# Antibody mutations at the surface of an SbsA Ig-like domain

The target was an SbsA Ig-like domain-containing protein from Chloroflexota.

Target sequence (residues cited without a prefix): MARNQVTPTSGLSTSENSETATFTVALATVPEFAVDVAITSLDVTEGLVRIPSGTSASSLTLSFAADISALTPQTVVVAGQSYDVGTEPAGTVYTVQVGSVSSSDTGYAAIDPDNIVATNLDFP

Starting antibody Fv (heavy chain H: and light chain L:, each numbered sequentially): VH: QVQLKESGPGLVAPSQSLSITCTVSGFSLTLAIFNWVRQPPEKGLEWLGMIDLIEKPKYNSALKSRLSITKDNSKSQVFLKMNSLQTDDTARYYCAMDENFSGFDYWGQGTLVTVSA VL: NIMMTQSPSSLAVSAGEKVTMSCKSSQSLLRLDGDQERLAWYQQKPGQSPKLLIYWASKRESGVPDRFTGSGSGTDFTLTINSVQTEDLAVYYCHQQYRGPTFGGGTKLEIK

Co-folded model of the target and the binder:
Amino acid sequence: MARNQVTPTSGLSTSENSETATFTVALATVPEFAVDVAITSLDVTEGLVRIPSGTSASSLTLSFAADISALTPQTVVVAGQSYDVGTEPAGTVYTVQVGSVSSSDTGYAAIDPDNIVATNLDFP
Amino acid sequence: QVQLKESGPGLVAPSQSLSITCTVSGFSLTLAIFNWVRQPPEKGLEWLGMIDLIEKPKYNSALKSRLSITKDNSKSQVFLKMNSLQTDDTARYYCAMDENFSGFDYWGQGTLVTVSA
Amino acid sequence: NIMMTQSPSSLAVSAGEKVTMSCKSSQSLLRLDGDQERLAWYQQKPGQSPKLLIYWASKRESGVPDRFTGSGSGTDFTLTINSVQTEDLAVYYCHQQYRGPTFGGGTKLEIK
């Protein structure tokens, strides 16, 4: 069954002091065609996304080849923002969306996005 | 080719409200942050606020009570509303685009707003 | 809020001279994760809108001449123009986007 394997999907903690969290994305099956998975921050003032060696952005694309390597997890870094510095002790909850999926593989092209829940903690 | 153009009233009486429209061409509003910046005559730049990819606005804390920023993705328009204008709100008002917190890479020409009785 | 202090407020130089101008932030712009410092420089020529020159402290925007160089880190940032041209007459602003965007007061460059 075509699906993204995303781990974890909740409990991610970032901070206004630029502390980061990670999750991984893999495909559950080897696709018939290459699969591009969009990763998008739904609150760019609380967090951004990047690959471990990259620059943070509002979105990025993970590419999975149509072979066994598609089953290997790729790491996404979620980086906390201090754009609107607050004093809320519990932090601010925000979402990172995994998907939309772009592919000629009709199974993967039809999958719904996953949501990753993160909390951006205040600067101590 | 990305272009931003502000359209506003020109002259506003004190205590009235200001509405400015930024029309964006050559870029989707869902892919960038749009900012409002003003510049009083012969003075520097002041950030007013922004609206993000999913229509969440943020405001300059000193002006927050008087500002409202919204957008209409289908019309490619970003809106600034500012209440209770006084003469020191006279400035050129700009909209500006930021794709990735890499600075404001596209600016409109600005629209002059004069607050005078 | 982070205050951005620019110096000098104005200067005049002859064409061909090297110019250095300073931008200081009241708080460090360094990120714990080592990601880019969100410090930008803009040029505003008389009667024109601001134009982005430098982003992330040191990266030149596309189409900006290589005589413009951004440098510095933390709280101290510098814009350098290696050989000033007459068309460089402008006010130069620094701008941070680490915490609530703020601009510096500007440095006015005049050509003697």

Every structure and effect on binding described here came from computation rather than experiment.

## Round 1: L:glutamine 97 to arginine and L:arginine 99 to glycine

In CDR-L3, L:Gln97 grazed Tyr83, while L:Arg99 lay against Ser82, Val85 and Phe123. The pair had essentially no predicted effect on binding, and the starting design remained the incumbent. L:Arg97 packed on Tyr83, whereas L:Gly99 scarcely reached the target, so a gain may have offset a loss.

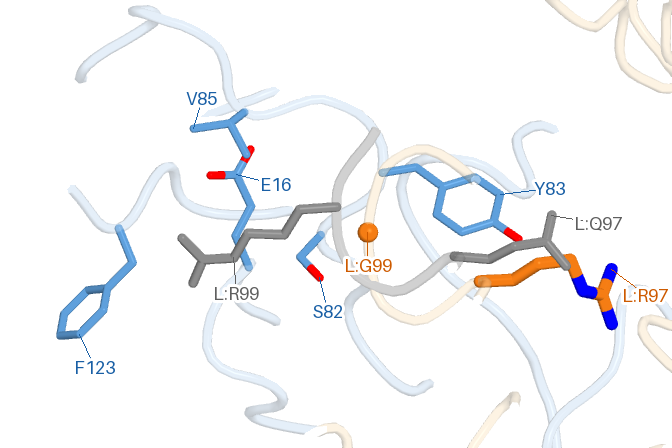
L:arginine 99 to glycine and L:glutamine 97 to arginine near Ser82, Tyr83 and Val85, with old side chains gray, new ones orange and target residues blue. Only one of the repeated predictions is pictured each time, with dashes for its possible hydrogen bonds; a bond that most other predictions lack is treated as absent in the text.

## Round 2: H:phenylalanine 101 to glutamate and L:aspartate 35 to glutamate

H:Phe101 in CDR-H3 rested on Val44, Leu48 and Tyr83, and L:Asp35 in CDR-L1 hydrogen-bonded to Ser56. Our calculations indicated that these mutations strongly disfavored complex formation, and they were discarded. No reliable binding arrangement emerged. Burying a carboxylate against a hydrophobic patch was plausibly costly, although the light-chain mutation could also have contributed.

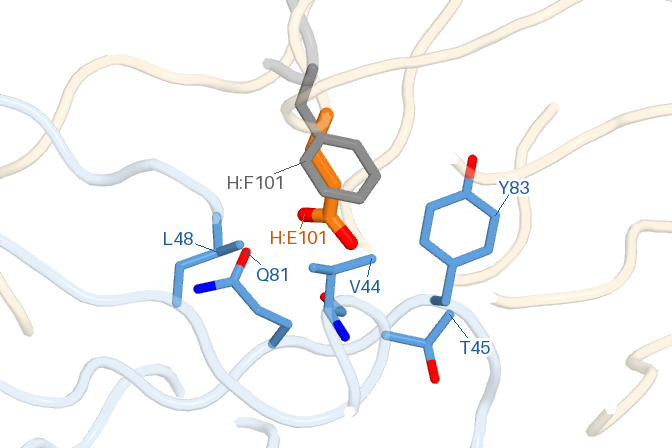
H:phenylalanine 101 to glutamate, with Val44, Leu48 and Tyr83.

## Round 3: H:lysine 58 to arginine and H:phenylalanine 101 to isoleucine

H:Lys58 in CDR-H2 touched Thr45 and formed a salt bridge with Asp84, while H:Phe101 covered the hydrophobic patch. The mutations tightened the predicted hold on the target, giving a new incumbent. H:Arg58 bridged both Asp43 and Asp84 and hydrogen-bonded to Thr45, and H:Ile101 kept the packing on Val44 and Tyr83. The broad guanidinium group probably suited these acidic loops, though neither mutation was tested alone.

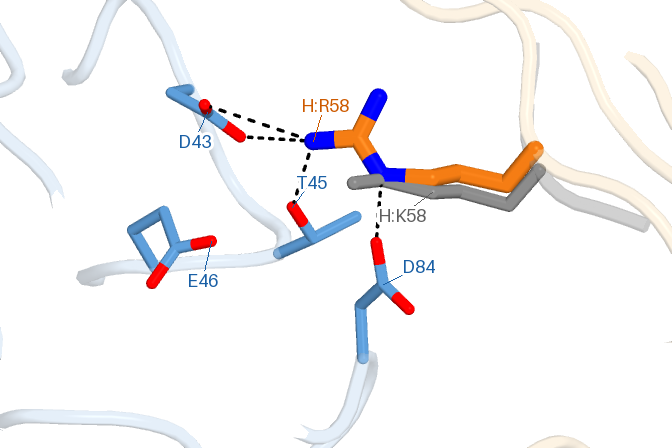
H:lysine 58 to arginine, with Asp43, Thr45, Glu46 and Asp84.

## Round 4: H:isoleucine 54 to aspartate

H:Ile54 in CDR-H2 leaned on Leu42. The predicted effect of aspartate was favorable, and it was carried forward. H:Asp54 kept that contact and added a hydrogen bond between its backbone and that of Leu42. Better seating of the loop may have outweighed placing a negative charge near Asp43.

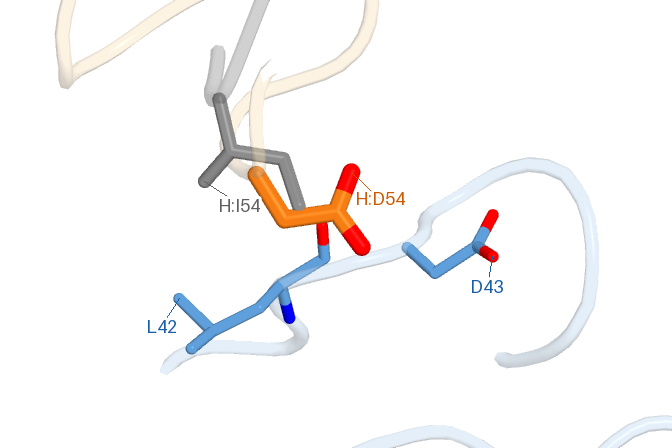
H:isoleucine 54 to aspartate, with Leu42 and Asp43.

## Round 5: L:aspartate 35 to glutamate and L:arginine 99 to threonine

L:Asp35 now paired with Arg50 as well as Ser56, and L:Arg99 touched Ser82, Val85 and Phe123. Our calculations indicated that the mutations strongly disfavored association, so the incumbent stood. L:Glu35 kept the salt bridge but lost the bond to the Ser56 backbone, and L:Thr99 reached only Ser82. Lost packing may have mattered, but glycine 99 had been tolerated in another pairing, and glutamate 35 was common to this setback and round 2.

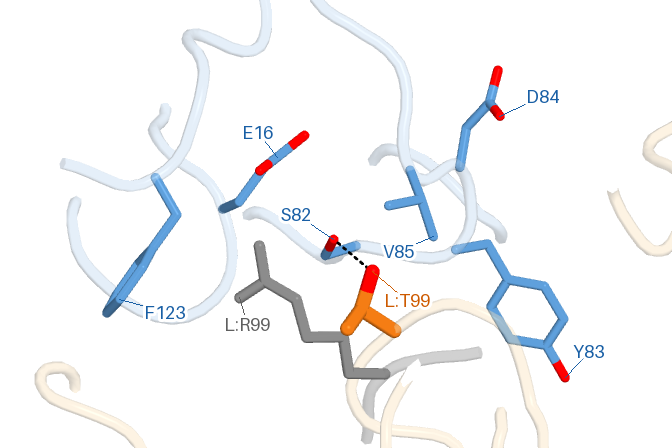
L:arginine 99 to threonine, with Ser82, Val85 and Phe123.

## Round 6: H:asparagine 35 to glutamine and H:aspartate 52 to asparagine

H:Asn35 in CDR-H1 barely reached Tyr83. H:Asp52 in CDR-H2 bonded to the backbone of Val44 and Thr45 but sat against the like-charged Asp43. The mutations left the modelled grip tighter than the incumbent's, and both were retained. The longer H:Gln35 hydrogen-bonded to Tyr83, while H:Asn52 bonded to Asp43 and still held the Val44 backbone. Added reach and relief of repulsion were both plausible contributors.

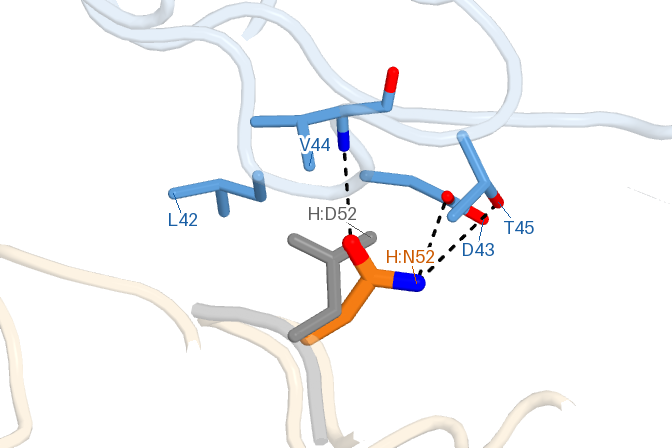
H:aspartate 52 to asparagine, with Asp43, Val44 and Thr45.

## Round 7: H:asparagine 52 to arginine

H:Asn52 engaged both Asp43 and the Val44 backbone. The computed effect of arginine was highly unfavorable, and asparagine stayed. H:Arg52 formed a salt bridge with Asp43, but the Val44 bond vanished and H:Asp54 lost its contacts with Leu42. The bulky side chain probably displaced the loop, despite its complementary charge.

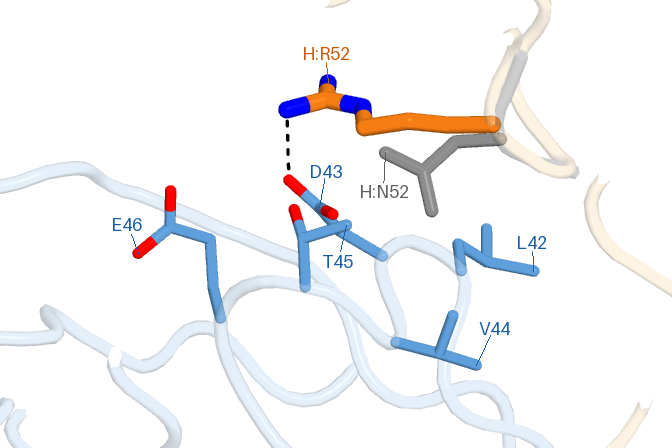
H:asparagine 52 to arginine, with Leu42, Asp43 and Val44.

## Round 8: L:glycine 100 to valine

L:Gly100 in CDR-L3 formed a backbone-to-backbone hydrogen bond with Tyr83. Our calculations indicated that valine disfavored complex formation, and it was dropped. That bond survived, although H:Lys56 lost its salt bridge with Asp43. The local contacts offered no explanation, but a branched residue may have strained a conformation accessible to glycine.

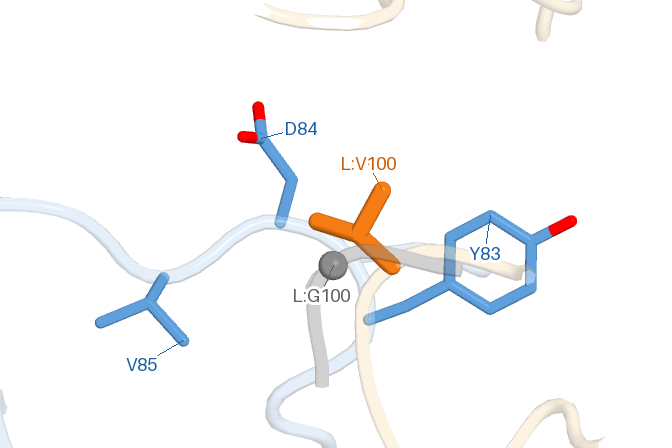
L:glycine 100 to valine, with Tyr83, Asp84 and Val85.

## Round 9: L:glycine 34 to aspartate and L:glutamine 36 to leucine

In CDR-L1, L:Gly34 had no persistent target contact, and L:Gln36 lay on Thr55. The mutations strengthened the predicted hold, and this design became the incumbent. L:Asp34 hydrogen-bonded to the Ser56 backbone, and L:Leu36 offered Thr55 a nonpolar partner. L:Arg31 gained bonds to Ser18 and the Glu16 backbone, while L:Asp33 and L:Asp35 lost their salt bridges with Arg50. The benefit may therefore have reflected a resettling of the whole loop.

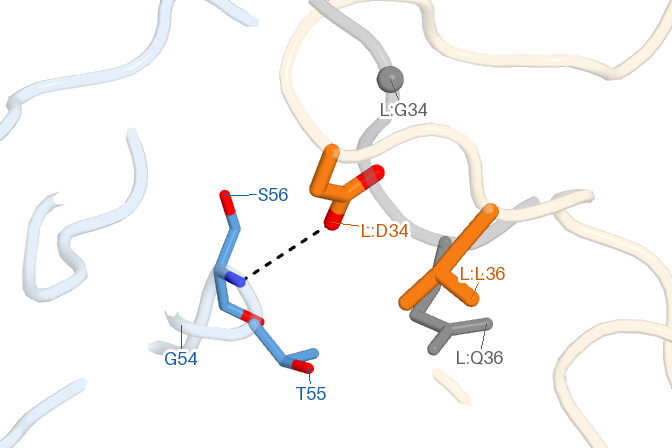
L:glutamine 36 to leucine and L:glycine 34 to aspartate, with Gly54, Thr55 and Ser56.

## Round 10: L:leucine 36 to tyrosine and L:tyrosine 98 to arginine

L:Leu36 touched Thr55, and L:Tyr98 in CDR-L3 bonded through its backbone to Ser82 and Tyr83. The predicted effect was markedly unfavorable, and neither mutation was kept. L:Tyr36 still met Thr55. L:Arg98 gained side-chain bonds to Ser18 and Ser82 but lost the Tyr83 bond, and L:Arg31 let go of Glu16 and Ser18. The two arginines may have competed for one site.

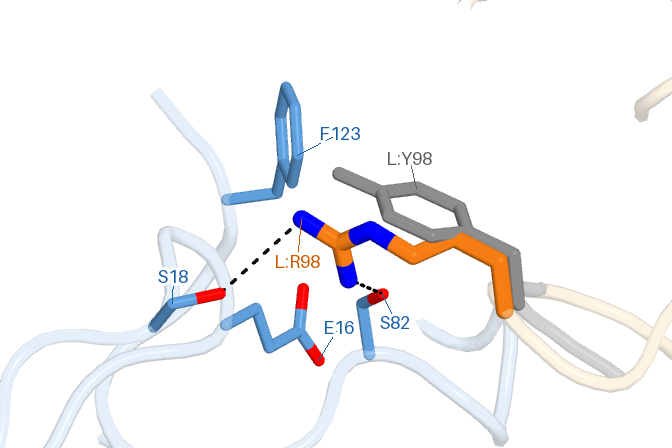
L:tyrosine 98 to arginine, with Glu16, Ser18 and Ser82.

## Round 11: L:proline 101 to serine

L:Pro101 in CDR-L3 packed against Tyr83. Our calculations indicated that serine disfavored association, so proline remained. L:Ser101 only brushed Tyr83, and H:Gln35 lost its bond to the same residue. Proline probably supplied both a nonpolar surface and a rigid support for this tyrosine.

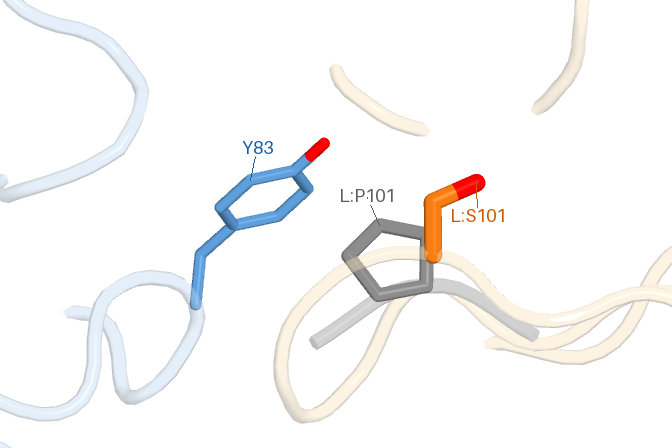
L:proline 101 to serine, with Tyr83.

## Round 12: L:aspartate 33 to asparagine and L:glycine 100 to glutamate

L:Asp33 in CDR-L1 hydrogen-bonded to Ser18, Ser56 and Arg50, and L:Gly100 to the Tyr83 backbone. The mutations left the modelled hold much looser, and the incumbent was unchanged. L:Asn33 traded its serine bonds for contacts with Asn17, Thr20 and Gly80. L:Glu100 kept its backbone bond, but H:Gln35 and H:Lys56 lost their links to Tyr83 and Asp43. As with valine, a side chain at position 100 may have disturbed the fit, although its share was not isolated.

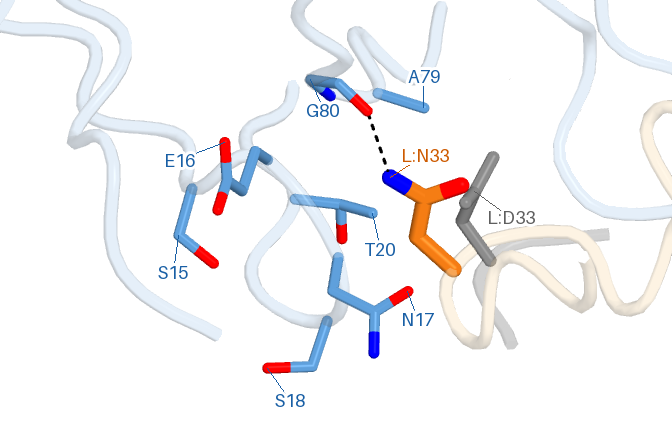
L:aspartate 33 to asparagine, with Asn17, Ser18, Thr20 and Gly80.

## Round 13: H:leucine 53 to proline and H:aspartate 54 to proline

Both CDR-H2 residues packed on Leu42, and H:Asp54 also bonded to its backbone. The computed effect was unfavorable, and the prolines were not adopted. Both touched Asp43 instead of Leu42, and H:Asn52 lost its Val44 bond. Proline restricts the backbone and lacks an amide hydrogen, which probably hindered pairing with this target loop.

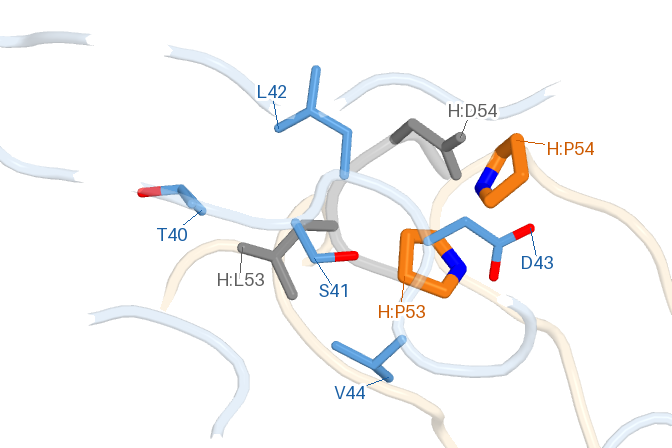
H:leucine 53 to proline and H:aspartate 54 to proline, with Leu42, Asp43 and Val44.

## Round 14: H:methionine 50 to tyrosine and L:arginine 99 to glutamate

H:Met50 in CDR-H2 lay against Thr45 and Tyr83. L:Arg99 now formed a salt bridge with Glu16, bonded to the backbone of Ser82 and Asp84, and packed on Ser82, Val85 and Phe123. Our calculations indicated that the pair strongly disfavored complex formation, and it was set aside. H:Tyr50 kept both contacts, but H:Arg58 lost its links to Asp43 and its bond to Thr45, and L:Glu99 touched only Val85. Charge reversal near Glu16 and crowding by the ring were both possible causes.

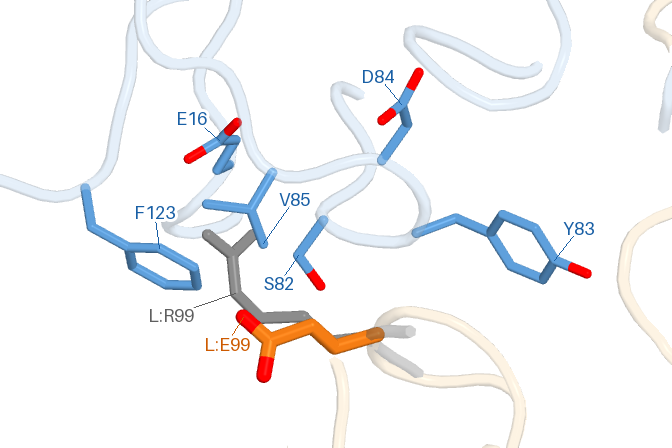
L:arginine 99 to glutamate, with Glu16, Ser82, Asp84 and Val85.

## Round 15: H:asparagine 52 to threonine

H:Asn52 hydrogen-bonded to Asp43 and the Val44 backbone. Threonine loosened the predicted hold and was rejected. H:Thr52 still touched Asp43 but made neither bond, suggesting that its short side chain could not substitute for the amide.

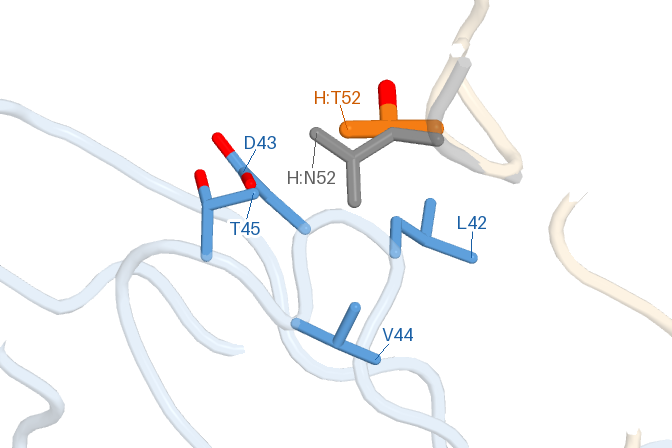
H:asparagine 52 to threonine, with Asp43 and Val44.

## The final design and the preferences of the target

The best design was the incumbent from round 9, which combined the mutations of rounds 3, 4, 6 and 9. It was predicted to bind far better than the starting antibody, with a confidently modelled interface.

Final sequence: VH: QVQLKESGPGLVAPSQSLSITCTVSGFSLTLAIFQWVRQPPEKGLEWLGMINLDEKPRYNSALKSRLSITKDNSKSQVFLKMNSLQTDDTARYYCAMDENISGFDYWGQGTLVTVSA VL: NIMMTQSPSSLAVSAGEKVTMSCKSSQSLLRLDDDLERLAWYQQKPGQSPKLLIYWASKRESGVPDRFTGSGSGTDFTLTINSVQTEDLAVYYCHQQYRGPTFGGGTKLEIK

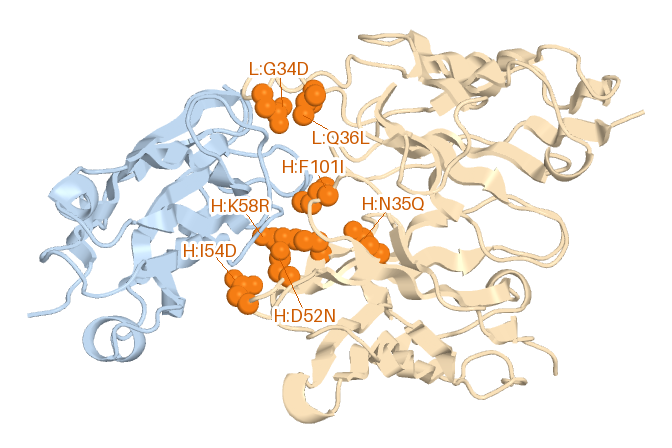
The final complex, with the target pale blue, the binder pale orange and side chains that differ from the start as orange spheres.

The predictions favored enclosing Tyr83 with nonpolar side chains at H:Met50, H:Ile101 and L:Pro101, an amide at H:Gln35, and backbone bonds from L:Tyr98 and L:Gly100. Along the acidic loop from Leu42 to Glu46, they favored the compact, neutral H:Asn52, backbone pairing through H:Asp54, and a long cation at H:Arg58 that also reached Asp84. The preferred light chain placed L:Arg31 and L:Arg99 toward Glu16 and Ser82, L:Asp33 and L:Asp34 toward Ser56, and L:Leu36 on Thr55, although these were not tested singly.

The predictions argued against arginine or threonine at H:52, paired prolines at H:53 and H:54, and replacing L:Gly100 or L:Pro101. Glutamate at H:101, L:35 or L:99 also appeared best avoided, though that evidence came only from paired mutations. Overall, the models favored side chains that preserved backbone hydrogen bonds with the target's loops over those that merely offered a complementary charge.